The target is the ribosomal silencing factor RsfS, from an unclassified member of the Elusimicrobiota.

Target sequence: MENTTKKIAPITLAKEAARLFWGKKGKKIVVLNVHKLTTIADYIVIGTVESSVQMATVYDFIAAHFKQKGCFQIERQQTKVEQSPNWRIMDYGSVIVNIMTQPTREFYSLEKIWHKARKLTFR

Starting binder: GISREGLRLLYILLAALSNLRENPDPKEREEIFREKIEPLLDEVEKAGVSIEDVEEFVEEMAEVDEELKEIAEELLAAYREYKARKQ

A model of the two together, with the target as the first chain:
């Protein structure tokens, strides 16, 4: 056994994160398969929130769910951009979740740089 | 090689530059560059990203498509200029 105490396949983790995001009324939620495009992750989840309260709610709900399953975020050094009230990330190694306000999502346009990624259904 | 954090920052910077290049107003582009791009360049340097790392990133983006290659080349030019100003 070479790795990880996690028991969740990356695709399952990404889709569950997206469903939890949706359950907390997140908007424009996408799951992108990026494993052939980059080494930073296998899946990127992006969704939009409308307030700092909703951002915290989405973040806490997803984190609590995976904590109960023994899945924890990778500890990392965060940037000022990613620590702002308008953008939070959850880094599970093979899956990175982006929780963004609409203006921030429009400015960074992450879907443009991942335009070749297959979008997955999660519902 | 480049750290995972550094690579992630390059993708964020690529995305920001992609959006910026579509803004037709030179004065707005300059303002956005100062407000959004320069702080990201600071983070990229703090993450230990070398010019050579960005050159490799350009080649990786070229394998994806020509538009991403062009934006990555703009990133490389911006980072070179940033590093020259810091000396």
């Amino acid at each position: 056994m070479e790795n990880t105490t996690k028991k969740i396949a990356p695709i399952t983790l990404a889709k569950e994160a997206a469903r939890l995001f949706w359950g907390k009324k997140g908007k424009k939620i996408v799951v992108l398969n990026v494993h052939k495009l980059t080494t930073i992750a296998d899946y990127i989840v992006i969704g939009t929130v409308e307030s700092s309260v909703q951002m915290a709610t989405v973040y806490d709900f997803i984190a609590a769910h995976f904590k109960q399953k023994g899945c924890f975020q990778i500890e990392r050094q965060q940037t000022k951009v990613e620590q702002s009230p308008n953008w939070r990330i959850m880094d599970y190694g093979s899956v990175i979740v982006n929780i963004m306000t609409q203006p921030t999502r429009e400015f960074y346009s992450l879907e443009k740089i991942w335009h070749k990624a297959r979008k997955l259904t999660f519902r | 090689g480049i750290s995972r954090e550094g690579l992630r920052l390059l993708y964020i910077l690529l995305a920001a530059l992609s959006n910026l290049r579509e803004n037709p107003d030179p004065k707005e582009r300059e303002e956005i560059f100062r407000e959004k791009i320069e702080p990201l360049l600071d983070e990229v340097e703090k993450a230990g990203v070398s010019i050579e790392d960005v050159e490799e990133f350009v080649e990786e983006m070229a394998e994806v498509d020509e538009e991403l290659k062009e934006i990555a080349e703009e990133l490389l030019a911006a980072y070179r200029e940033y590093k020259a100003r810091k000396q």

The structures and binding effects described here may be plausible, but all are computed and none is measured.

The variant I12L is predicted to bind worse than the starting binder, which remains the baseline. Position 12, in the binder's first helix, rests against target E82, W87 and Y108 with either side chain. The contacts therefore do not explain the loss, though isoleucine's branching may fit this largely aromatic site more closely.

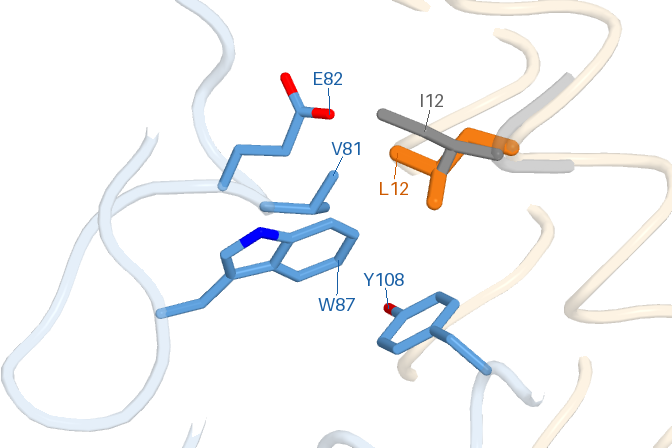
I12L beside target V81, E82, W87 and Y108, with the old side chain in gray, the new one in orange and target residues in blue. Dashes in these pictures mark polar contacts in a single prediction; the text follows the consensus of the predictions, so the two can differ.

V64Q, in the third helix, is computed to be favorable and becomes the baseline. Valine lies against target K116 and makes a backbone hydrogen bond to it. Glutamine keeps that bond and reaches target L37, touching it and hydrogen bonding to its backbone. The gain may owe less to these contacts than to replacing valine, a poor helix former, with a polar residue.

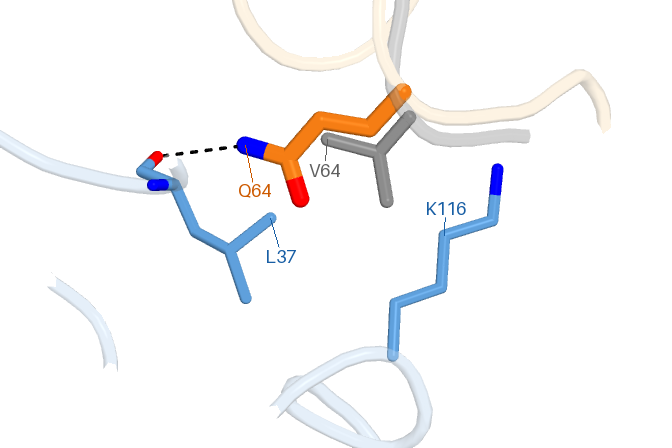
V64Q with target L37 and K116.

E5L+Y11I, both in the first helix, ranks better and is carried forward. E5 only grazes target R76 and Q77, whereas leucine settles against Q77 and T79. At position 11, isoleucine gives up tyrosine's hydrogen bond to target T38 and its contact with I113, but stays against I40 and W114. Binder R4 also gains contact with target I74, and binder R8 bonds to the backbone of Q77. Closer nonpolar packing may be responsible, but neither mutation can be credited alone.

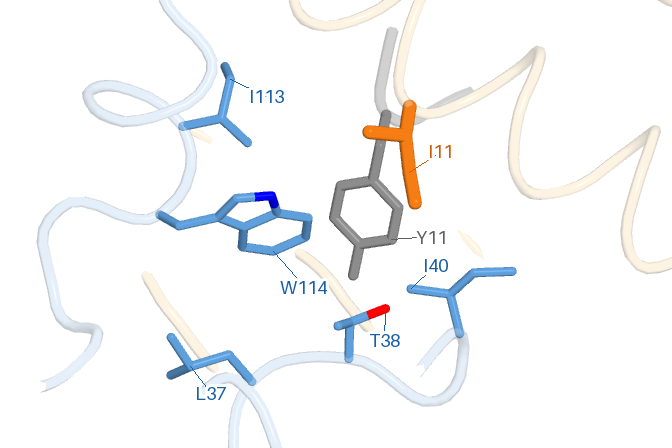
Y11I with target L37, T38, I40, I113 and W114.

With I2P, predicted binding is essentially unchanged, and the baseline stays. Neither residue makes lasting contact with the target from this N-terminal loop, which probably explains why even proline is tolerated.

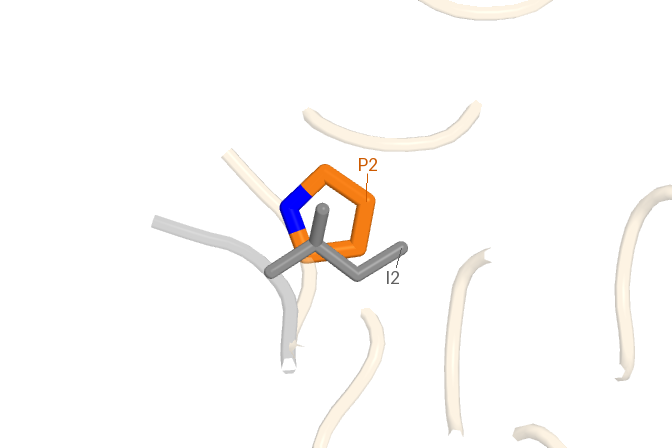
I2P, with no target residue near enough to be drawn.

I12L+N19E is expected to be a much weaker binder and is dropped. L12 still meets target W87 and Y108 but exchanges E82 for L110. Farther along the first helix, N19 lies against target F107 and hydrogen bonds to its backbone, while glutamate hardly reaches it. Binder A15 also loses target Y108. Since I12L is already unfavorable alone, the larger loss suggests an added cost from placing a charge beside the F107 ring.

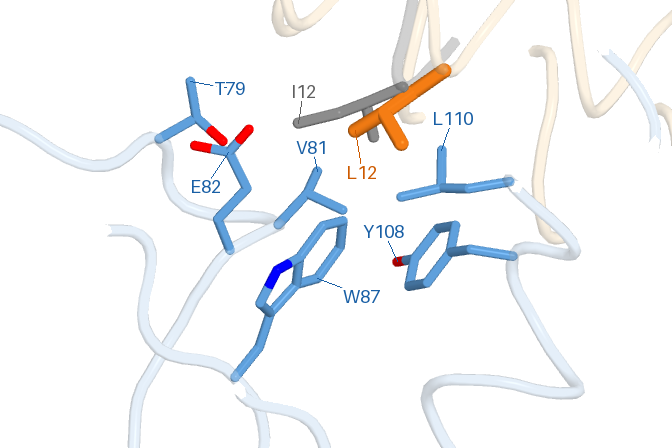
I12L with target T79, V81, E82, W87, Y108 and L110.

L9M+E60Q ranks about level with the baseline and is not kept. Methionine preserves leucine's contact with target T79 and extends to E82. In the third helix, E60 hydrogen bonds to target T38 and the backbone of T39, whereas glutamine holds no stable contact. Either these changes offset each other or neither matters much.

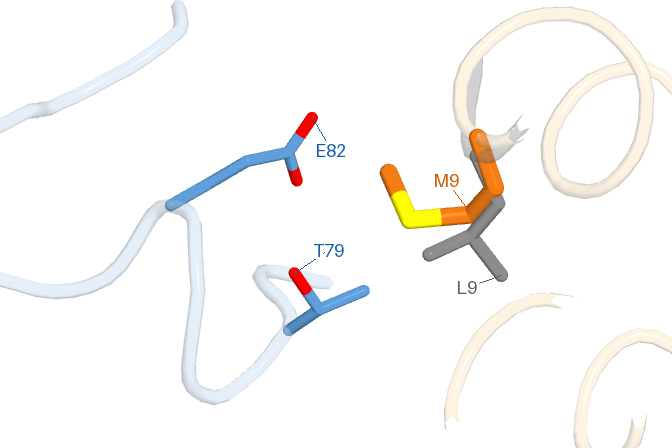
L9M with target T79 and E82.

R8K+L9P is predicted to weaken binding greatly and is discarded. R8 forms salt bridges with target E82 and D91, bonds to the Q77 backbone and touches I40 and I89. Lysine engages only I89, including its backbone. Proline at 9 meets target V81 in place of T79, and binder L5, I11 and A15 all lose contacts. Proline lacks the amide hydrogen needed within a helix, so distortion of the main binding helix is a likely cause, though this pair does not isolate it.

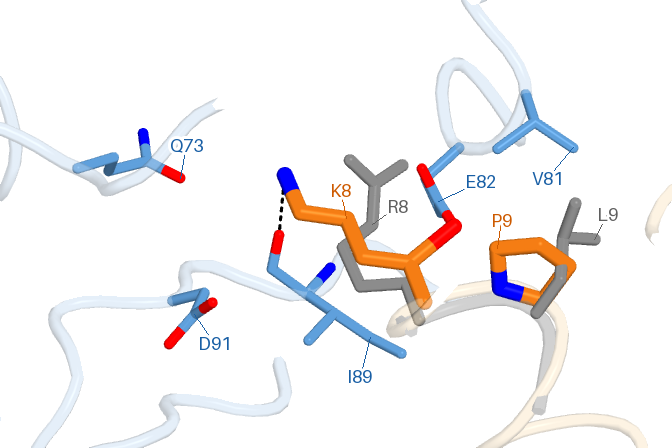
R8K+L9P with target Q73, V81, E82, I89 and D91, the old binder overlaid on the new pose.

E60D is computed to be roughly neutral, leaving the baseline in place. The shorter acid loses glutamate's hydrogen bonds to target T38 and T39. Meanwhile, binder M61, D65 and E67 gain contacts with target W114, K116 and H115, respectively. This edge of the interface seems able to rearrange at little cost.

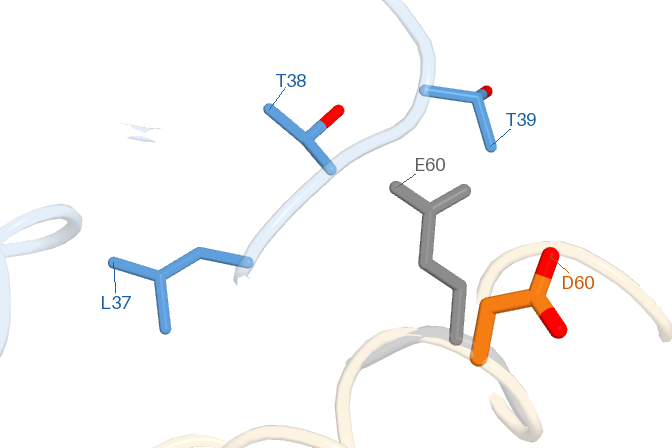
E60D with target L37, T38 and T39.

The variant R4E+L5E ranks far worse and is set aside. R4 forms a salt bridge with target D91, hydrogen bonds to the backbones of I40 and G93, and touches I74. Glutamate cannot donate those bonds and pairs with target R76 instead. E5 gives up leucine's packing against Q77 and T79, and binder R8 ends up near the like charge of R76. Charge reversal near D91 is a plausible cause, but position 5 also reverts to its starting residue, so the cost may be shared.

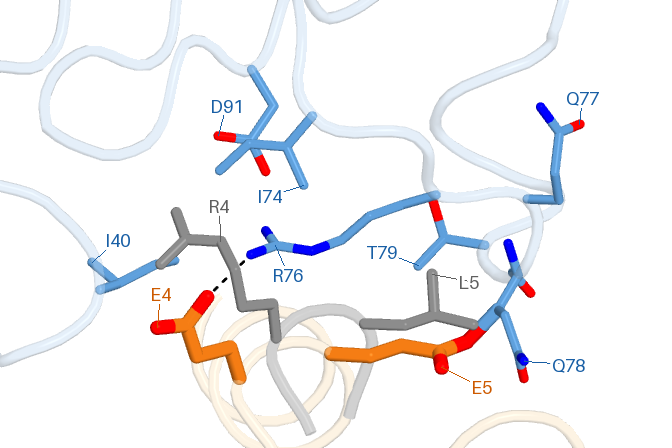
R4E+L5E with target I40, I74, R76, Q77, Q78, T79 and D91.

For R8K+E43Q, predicted binding hardly moves, and the baseline holds. Lysine retains contact with target I40 but loses arginine's salt bridges and its bond to Q77. In the second helix, Q43 matches glutamate, lying against target T79 and K80 and bonding to the K80 backbone. The tolerance of lysine here points toward proline as the main problem in R8K+L9P.

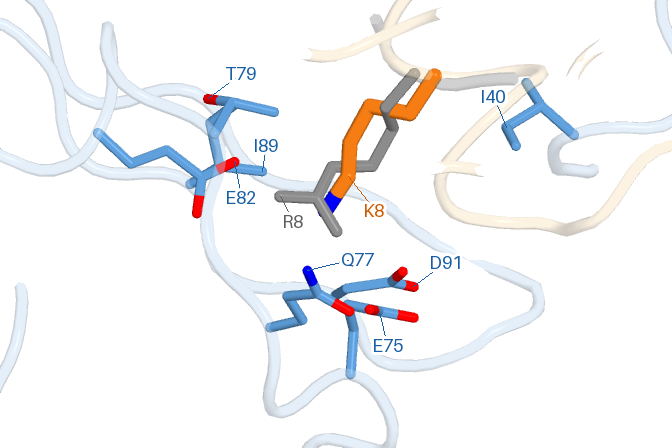
R8K with target I40, E75, Q77, T79, E82, I89 and D91.

N19A+A84K is expected to be a stronger binder and becomes the new baseline. Alanine gives up asparagine's hydrogen bond to the backbone of target F107 but stays against that residue. Position 84, in the fourth helix, has no lasting target contact before or after. Elsewhere, binder M61 gains target W114 and binder E60 loses its bond to T39. A small, helix-favoring side chain may suit F107 better than asparagine or glutamate, although an indirect contribution from K84 cannot be excluded.

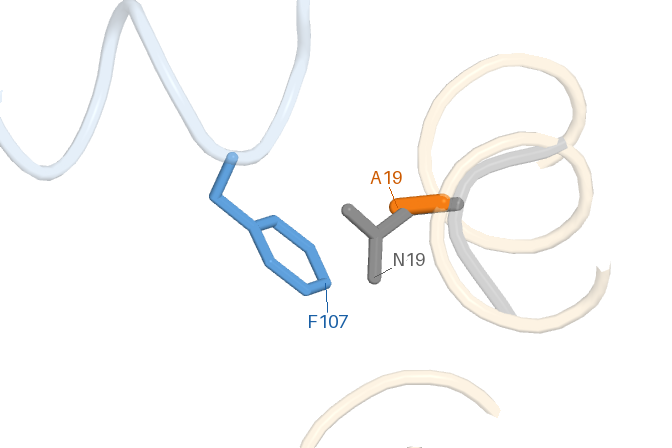
N19A with target F107.

E60R makes no appreciable difference to the ranking and is not adopted. Arginine loses the hydrogen bond to target T38 and only brushes L37 and T39, while binder M61 slips off W114. With glutamine, aspartate and now an opposite charge all tolerated, position 60 appears to contribute little.

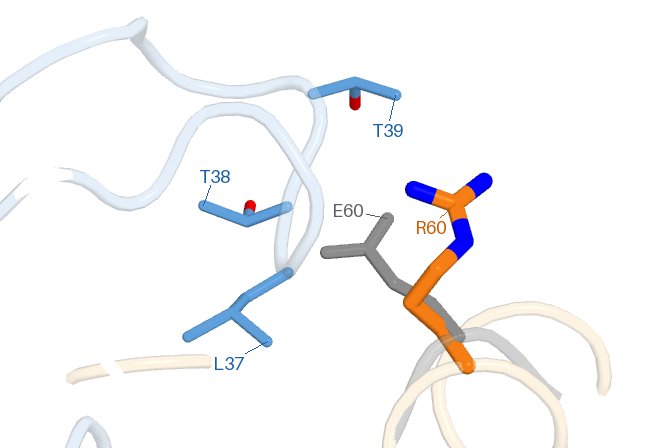
E60R with target L37, T38 and T39.

I32A+E43R, both in the second helix, is computed to be unfavorable and is dropped. Alanine no longer reaches target F107 as isoleucine does, and arginine loses glutamate's contact and backbone hydrogen bond with target K80. Binder R8, L9 and I12 also lose contacts. Reduced cover over F107 and repulsion from K80 are both reasonable explanations, and this variant cannot separate them.

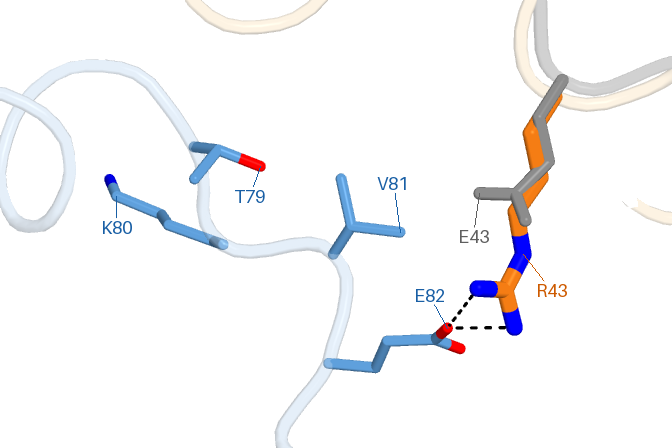
E43R with target T79, K80, V81 and E82.

R8K alone is predicted to bind about as well as the baseline, which keeps arginine. Lysine abandons target I40, I89, Q77 and E82 and forms salt bridges with E75 and D91. With several acids within reach, either positive side chain can apparently find a partner.

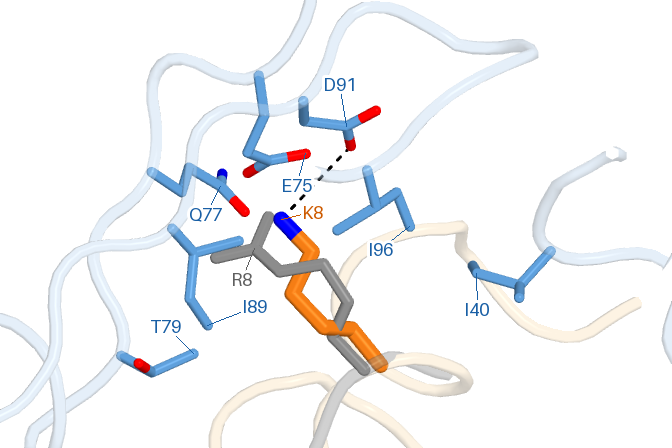
R8K with target I40, E75, Q77, T79, I89, D91 and I96.

E43Q alone also ranks about the same and is not retained. Glutamine preserves the contact with target K80 and the hydrogen bond to its backbone, so a negative charge seems unnecessary here.

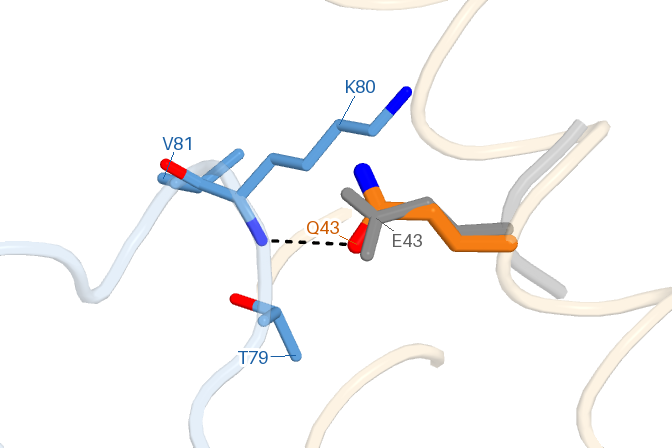
E43Q with target T79, K80 and V81.

Q64D leaves predicted binding about where it is, and glutamine stays. Aspartate keeps the backbone hydrogen bond to target K116 but loses all contact with L37. The L37 interaction is thus unlikely to explain the advantage of V64Q by itself. What glutamine and aspartate share is polarity and the absence of valine's branching next to the backbone.

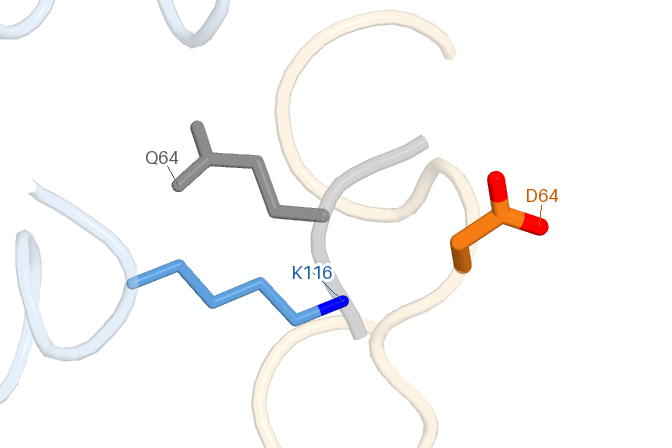
Q64D with target K116, the old binder overlaid on the new pose.

The best design overall is E5L+Y11I+N19A+V64Q+A84K. It ranks far better than the starting binder, and its interface is predicted with confidence.

Final binder: GISRLGLRLLIILLAALSALRENPDPKEREEIFREKIEPLLDEVEKAGVSIEDVEEFVEEMAEQDEELKEIAEELLAAYREYKKRKQ

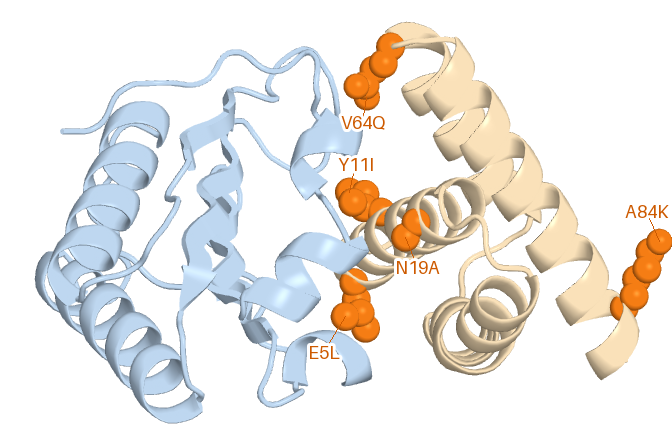
The final complex, with the target in pale blue, the binder in pale orange and side chains that differ from the start as orange spheres.

The predictions favor an unbroken first helix that carries most of the interface. At one end, they favor arginine at binder position 4, facing target D91 and the backbones of I40 and G93, and either arginine or lysine at 8, among the target's acids. Nonpolar side chains line the helix: leucine at 5 and leucine or methionine at 9 against target T79, isoleucine at 11 against I40 and W114, and isoleucine at 12 against W87 and Y108. Target F107 is best served by alanine at binder position 19 with isoleucine at 32, although the evidence for these, as for 5 and 11, comes from paired mutations.

Around this core, the predictions favor glutamate or glutamine at binder position 43, beside target K80, and a polar residue at 64, beside K116, while positions 2 and 60 are permissive. They argue against leucine at 12 and, from combined mutations, against proline at 9, acids at 4, 5 and 19, and alanine at 32 together with arginine at 43.